The target is a bacterial protein containing a DUF4258 domain. The site addressed here is a patch of β-strands and neighboring loops, where hydrophobic side chains lie among charged ones.

Target sequence: MRRPPKTPNLLSKVGHCLDQGRYLDTRHASLRQRQRWISRIEVLYVLRNGFHEQRKDKFDMAFKSWNYAVRGKTIDKRDLRIIVSFDENNMLIITAIELS

Starting nanobody: QVQLQESGGGLVQAGGSLRLSCAASGRTISDYEMGWYRQAPGKEREFVATIYWNGYARYADSVKGRFTISRDNAKNTVYLQMNSLKPEDTAVYYCAAVDTYGTDKFLSDPNDVDYWGQGTQVTVSS

Predicted structure:
């Protein structure tokens, strides 16, 4: 098999990483003028309460690893897609996309 | 528009070190995921390293442990420190930038890269 298999229970792994504090927010934090700012609190909420949007997962050839999509709504009903990946020890929060 | 200019390439013996610089102009690099690619003769352009705005770096397996990417936002410059160089590292090295905020774009996908530098030659002799 040329690609490693996807993580079989993504949401469990996400929750475990959050509980242990093994995550890094690598998103750009500051360009509110370009679009509505998405806070870390909103991202973490969707990661804990969202669903695995499997069709939006994407294999990264450079790192030979999967980027995973977790989707859900914030408390104030913003529909977000959060892209995460995993290195050896941490979940990486790579981007957050607000869906209209 | 961002313009990227690499420098610091040259000829070095195996086991040696070299530091590449990528000076950016037009816009501040603090808004971009920045990184390095390389292309050896007869090969496809290959991902080398990326650095996020918060300073977290990721590397291709072939260079991990030997290369270090860093950024200096005040100087609008990205660096690649290359240690323990091997003949296999011989390539033209390209600086790259991508605007990842609110997108599904990543520097590790060459089709997502918004801006490329002109390249600097690194030659490692045995």
């Amino acid at each position: 098999m040329r690609r490693p298999p996807k993580t079989p229970n993504l949401l469990s792994k996400v929750g475990h990483c959050l509980d242990q504090g093994r995550y890094l927010d690598t998103r750009h934090a500051s360009l509110r003028q370009r679009q509505r700012w998405i806070s870390r609190i909103e991202v973490l909420y969707v990661l804990r309460n969202g669903f695995h949007e499997q069709r939006k997962d994407k294999f990264d050839m450079a790192f030979k690893s999967w980027n995973y999509a977790v989707r859900g709504k914030t408390i104030d009903k913003r529909d977000l897609r959060i892209i995460v990946s995993f290195d050896e020890n941490n979940m990486l929060i790579i981007t957050a996309i607000e869906l209209s | 528009q961002v313009q990227l200019q690499e420098s610091g390439g040259g000829l070095v013996q195996a086991g040696g070190s070299l530091r590449l610089s990528c000076a950016a102009s037009g816009r501040t690099i603090s808004d971009y995921e920045m990184g390095w690619y390389r292309q050896a003769p007869g090969k496809e352009r290959e991902f080398v390293a990326t650095i996020y705005w918060n300073g977290y770096a990721r590397y291709a397996d072939s260079v991990k442990g030997r290369f270090t990417i860093s950024r200096d936002n005040a100087k609008n410059t990205v660096y690649l420190q290359m240690n323990s160089l091997k003949p296999e590292d011989t390539a033209v090295y390209y600086c790259a930038a991508v605007d990842t905020y609110g997108t599904d774009k990543f520097l590790s996908d060459p089709n997502d890269v918004d801006y490329w530098g002109q390249g600097t030659q690194v030659t490692v002799s045995s």

Both chains are numbered sequentially, with no antibody scheme. All structures and effects on binding are a prediction model's estimates, presumably reasonable but not measured. Each candidate makes one or two swaps in the working design, the best nanobody so far.

The first candidate combines R58L and Y101L. The binder's Arg58, in CDR2, rests on target Phe63 and Leu92, and its Tyr101, in CDR3, on target His28 and Gln35. Placed in the working design, the pair shifts predicted binding sharply for the worse. No reliable pose emerges, and the two effects cannot be separated.

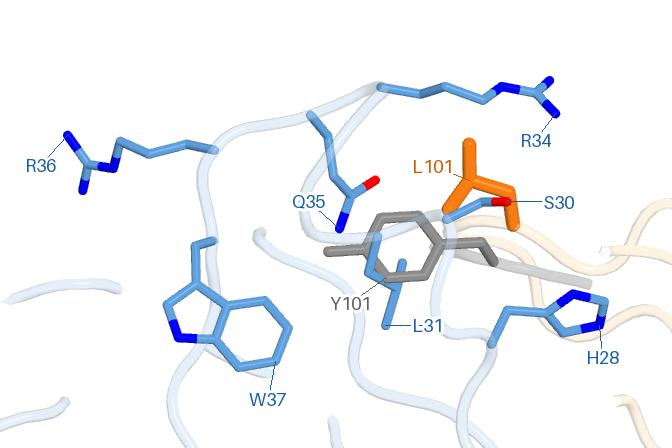
Y101L beside target His28 and Gln35, with the old side chain gray, the new one orange and target residues blue. In every panel, a dashed line is a polar contact in that particular model; the text follows the consensus of the predictions, so the two can differ.

S108F replaces a CDR3 serine that hydrogen-bonds to target Asp60 and lies against Phe63. Should it be made, recognition is expected to deteriorate greatly. The binder cannot be placed with confidence; a phenyl ring cannot form that bond and may be too large here.

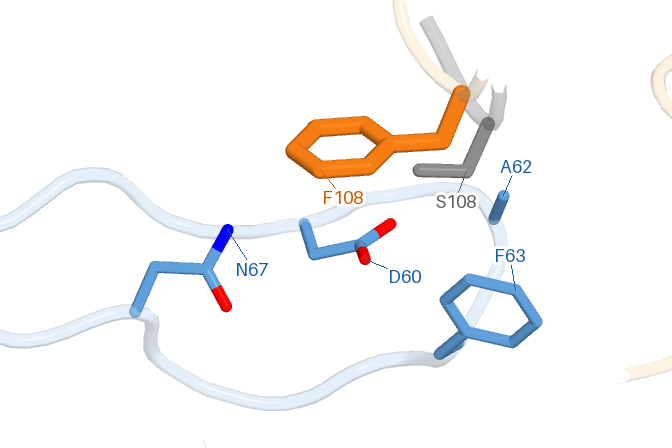
S108F with target Asp60, Ala62 and Phe63.

D112R reverses the charge of a CDR3 residue that grazes target Lys58. Its computed effect on binding is neutral. The arginine finds no lasting partner, suggesting a peripheral position, and the swap is set aside.

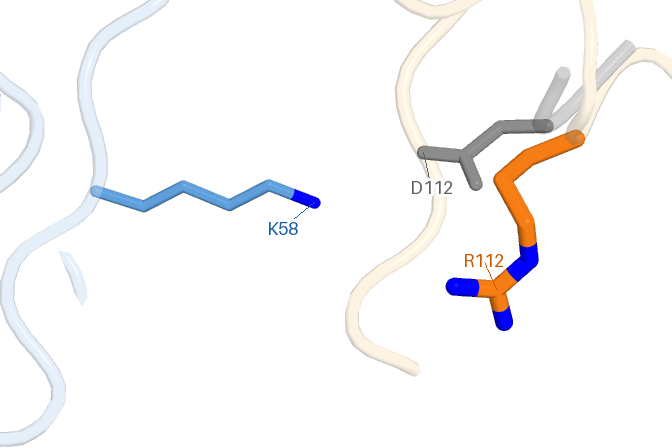
D112R with target Lys58.

R58V and G102F alter the arginine on target Phe63 and Leu92 and a CDR3 glycine that skims target Thr95, Ala96 and Ile97. Together they weaken modelled binding severely. No dependable pose results, so lost packing and added bulk both remain possible causes.

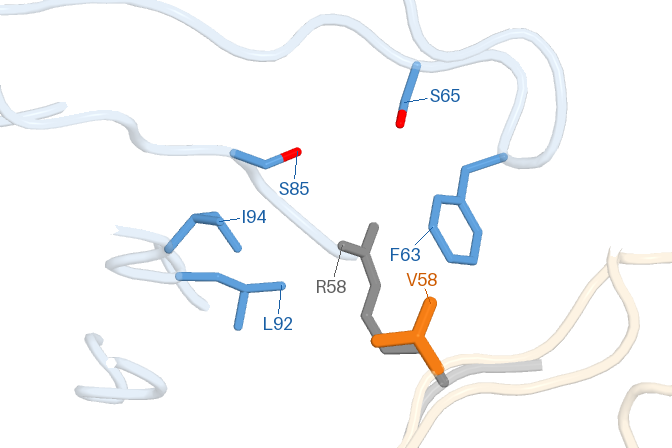
R58V with target Phe63, Leu92 and Ile94.

F106V shrinks a CDR3 side chain that leans on target Ile94. With this swap, recognition is predicted to improve, and Val106 enters the working design. The valine lightly touches target Asp60, Asn67 and Ile94, while binder Tyr101 trades packing on target Gln35 for Arg34. The smaller residue may let the loop settle differently.

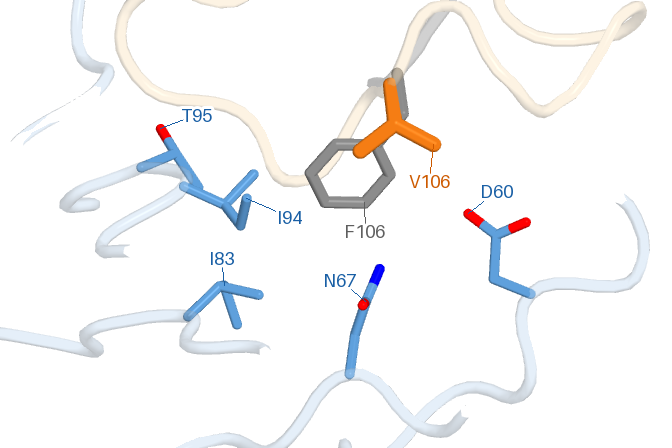
F106V with target Asp60, Asn67 and Ile94.

D31R changes a CDR1 aspartate now in faint contact with target His28 and Ser30. The predicted effect is neutral, and the aspartate stays. Arg31 packs against target His28 and hydrogen-bonds to it through the backbone, but the like charge of nearby target Arg34 may cancel the benefit.

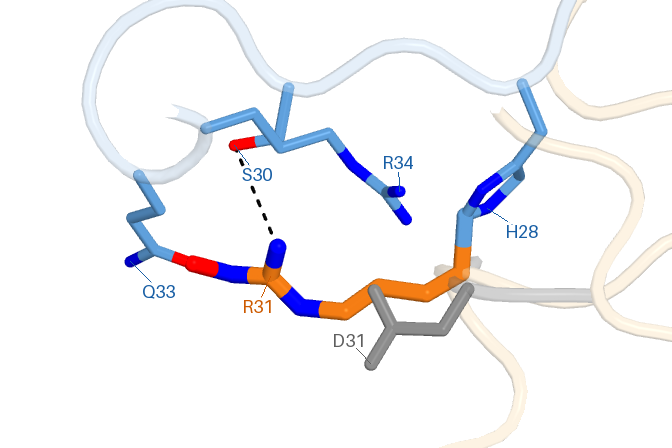
D31R with target His28, Ser30 and Arg34.

G102A and T103N change the glycine beside target residues 95 to 97 and the threonine whose backbone bonds to target Thr95. They leave computed binding about where it was and are not retained. Ala102 makes no persistent contact, while Asn103 preserves the bond, as is plausible for a main-chain interaction.

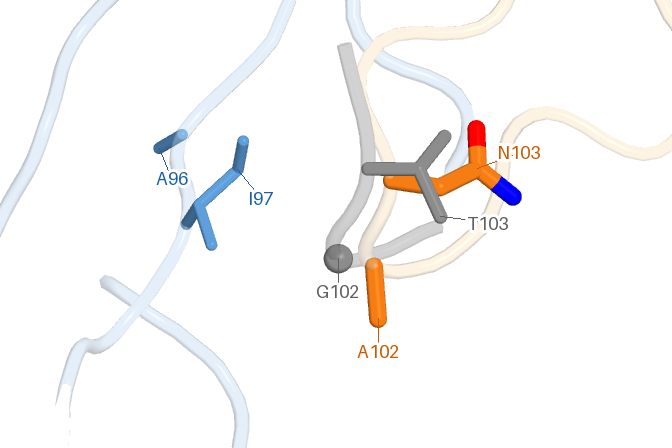
G102A and T103N with target Ala96 and Ile97.

N54K puts a charge on a CDR2 position that brushes target Asp25 and Thr26. Should it be made, modelled recognition continues essentially unaltered, so the working design stands. Lys54 approaches the like-charged target Arg40. Elsewhere, binder Tyr101 gains a hydrogen bond to the target backbone and binder Trp53 loses one, perhaps an even exchange.

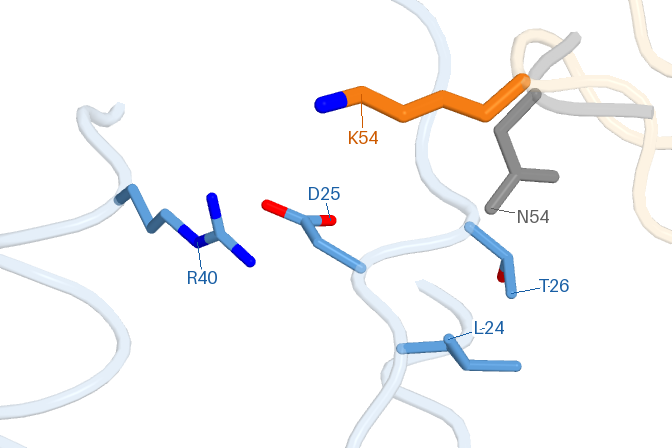
N54K with target Asp25, Thr26 and Arg40.

N54S shortens the same asparagine, while Y101D replaces a tyrosine now lying on target Leu31 and Arg34 and bonded to the backbone of Gln35. Their predicted effect is favorable, and both are carried forward. Ser54 keeps only light contacts. Asp101 still meets target Leu31 and hydrogen-bonds to the backbone of Gln33 and Arg34, with its own backbone also bonding to Arg34. A carboxylate suits backbone NH groups in a basic loop, although neither swap is tested alone.

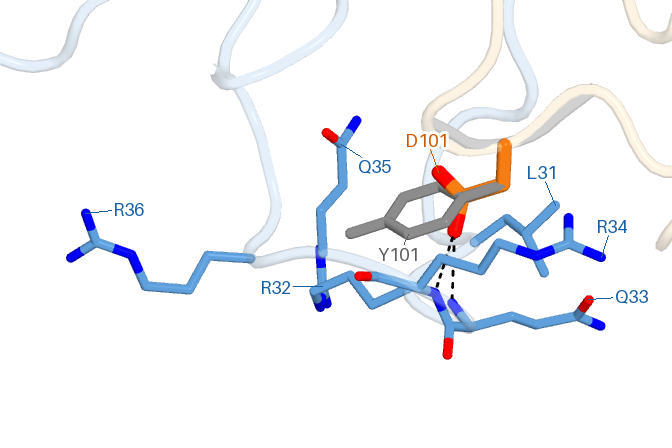
Y101D with target Leu31, Gln33 and Arg34.

Y52P and R58H replace a CDR2 tyrosine resting on target Thr26 and the arginine on target Phe63 and Leu92. In the working design they cause a steep fall in predicted binding. No trustworthy pose is found. Proline may distort CDR2, but every candidate lacking Arg58 has lost its pose, which casts suspicion on that change too.

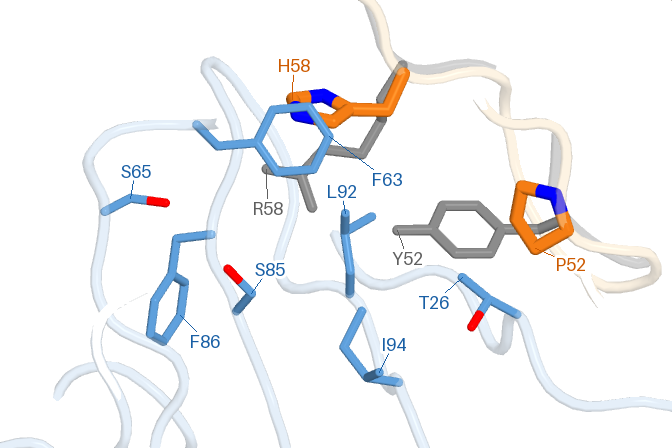
Y52P and R58H laid onto the earlier pose, with target Thr26, Phe63 and Leu92.

Y52Q and G102I alter that tyrosine and the glycine, which now skims target Gln35, Ala96 and Ile97. If both are made, recognition is expected to deteriorate markedly. Gln52 still meets target Thr26, and Ile102 makes only glancing contacts. Binder Tyr56, however, loses its bond to target Asp87, and binder Arg58 leaves target Leu92. Despite new contacts elsewhere, one or both swaps seem to unsettle CDR2.

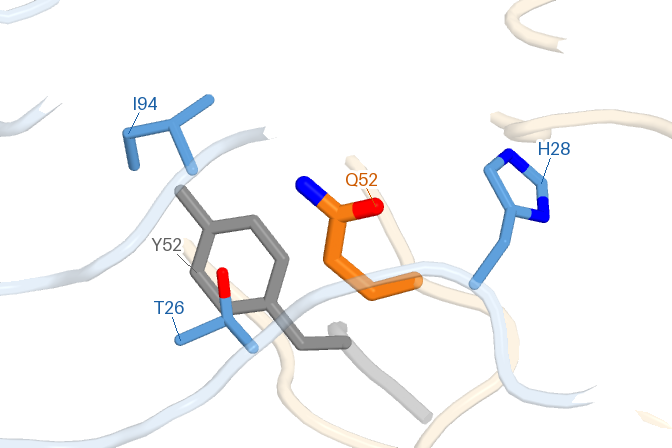
Y52Q with target Thr26, His28 and Ile94.

D99V removes a CDR3 aspartate that holds target Arg34 by a salt bridge and a backbone hydrogen bond. The modelled effect is neutral, and the swap is not adopted. Val99 packs against that arginine instead, which may compensate for the lost charge pair.

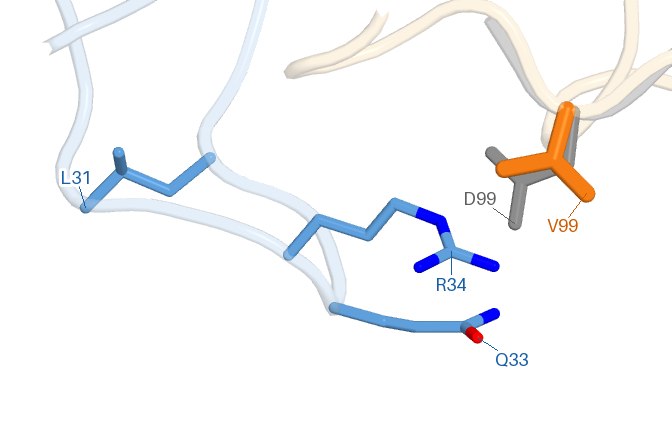
D99V with target Leu31, Gln33 and Arg34.

T103P replaces the threonine bonded through its backbone to target Thr95. In the working design it moves predicted binding far in the unfavorable direction. Pro103 retains the bond and rests on target Ile97, but binder Asp99 switches its salt bridge from target Arg34 to Arg32, and binder Asp101 loses contacts with target Leu31 and Gln33. Proline's constrained backbone probably reshapes CDR3.

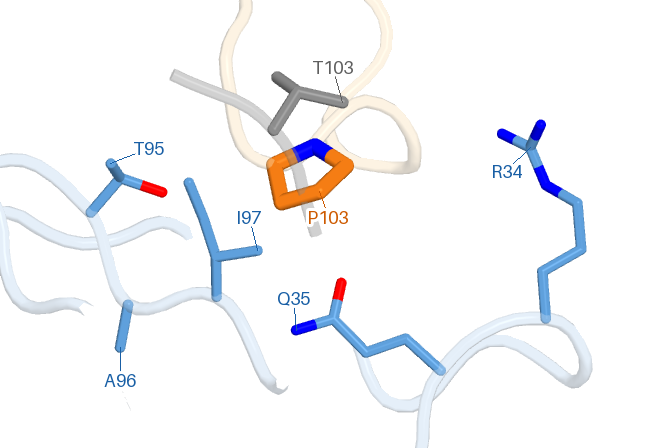
T103P with target Arg34, Thr95 and Ile97.

D99Q exchanges the aspartate paired with target Arg34 for an amide. Should it be made, recognition is predicted to continue much as before, and Asp99 stays. Gln99 hydrogen-bonds to the arginine and lies along it, again suggesting that this charge is dispensable.

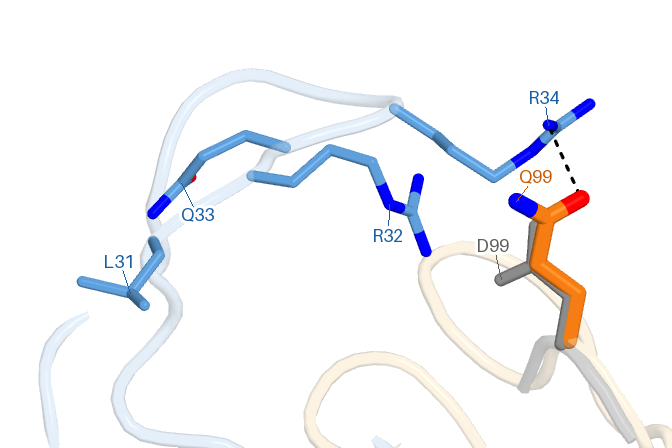
D99Q with target Gln33 and Arg34.

G102D adds a carboxylate where glycine passes target Gln35, Ala96 and Ile97. Its computed effect is detrimental. Asp102 finds no stable partner and the nanobody shifts, separating binder Phe47, Tyr52 and Trp53 from target Ala62, Thr26 and His28, respectively. Since alanine is tolerated here, size or charge is a likelier cause than a strict need for glycine.

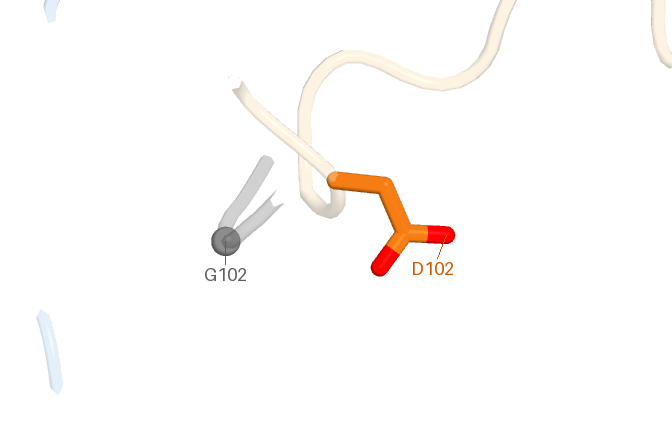
G102D with the old binder laid onto the new pose and no target residue near enough to draw.

Y59L and S108G change a CDR2 tyrosine at the edge of target Phe63 and the serine that engages target Asp60 and Phe63. Together they reduce predicted binding greatly. Leu59 remains marginal, and Gly108 only brushes target Asp60 and Ala62. Loss of the serine hydroxyl would explain both this result and S108F, though Y59L may contribute.

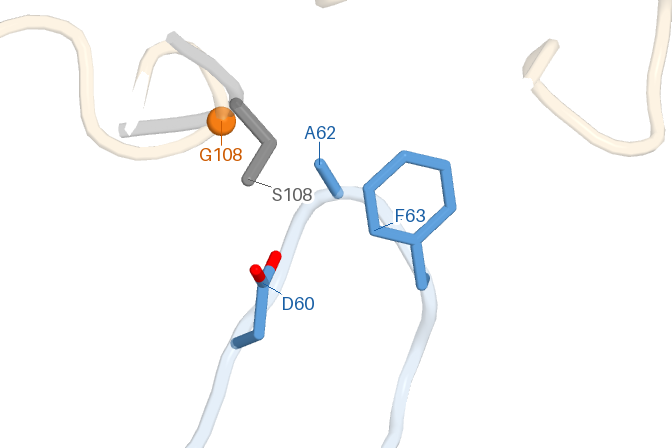
S108G with target Asp60, Ala62 and Phe63.

W53Y replaces a CDR2 tryptophan that hydrogen-bonds to target His28 and lies against it and Ala29. With this swap, recognition is expected to improve, and it is kept. Tyr53 packs against target Arg27, His28 and Leu31 and forms a backbone-to-backbone hydrogen bond with Thr26. The smaller ring may let the main chains approach more closely.

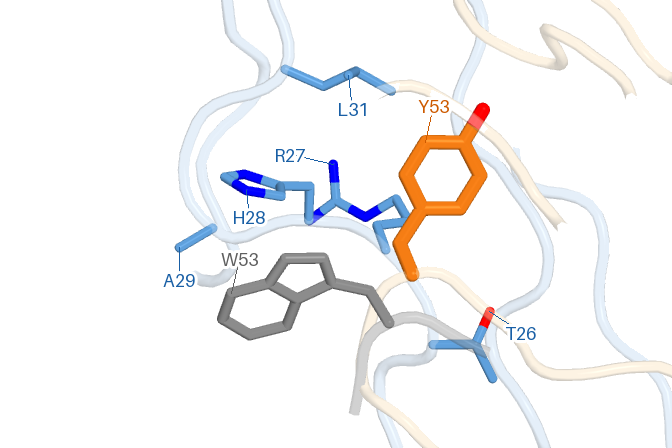
W53Y with target Thr26, Arg27, His28 and Leu31.

The best design overall carries W53Y, N54S, Y101D and F106V. Its interface is modelled with confidence, and it is predicted to bind far better than the starting nanobody.

Final sequence: QVQLQESGGGLVQAGGSLRLSCAASGRTISDYEMGWYRQAPGKEREFVATIYYSGYARYADSVKGRFTISRDNAKNTVYLQMNSLKPEDTAVYYCAAVDTDGTDKVLSDPNDVDYWGQGTQVTVSS

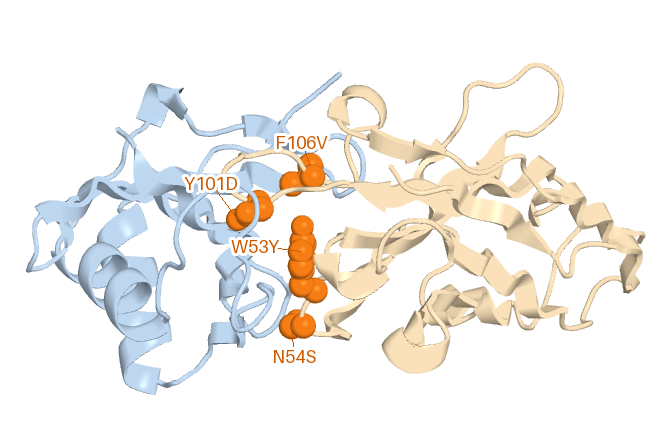
The final complex, with the target pale blue, the binder pale orange and the swapped side chains as orange spheres.

For this target, the predictions favor a binder whose CDR2 spans strands and loop. Aromatic Tyr52 lies on target Thr26 and Ile94, while Tyr56 covers target Leu24 and Leu92 and bonds to Asp87. The long Arg58 side chain and framework Phe47 both meet target Phe63. At binder position 53, tyrosine is preferred to tryptophan.

In CDR3, the predictions favor Asp101 against the backbone of target Gln33 and Arg34, at least in company with Ser54 in CDR2. They also favor a small residue at 102, valine over phenylalanine at 106, and a small hydrogen-bonding serine at 108 facing target Asp60. Position 99 can meet target Arg34 with an acidic, polar or aliphatic side chain. Added positive charge at binder positions 31, 54 or 112 brings no predicted gain. The changes to avoid are proline at 103, aspartate at 102 and phenylalanine at 108 and, on the weaker evidence of paired swaps, bulky residues at 102, glycine at 108 and replacement of Tyr52 or Arg58.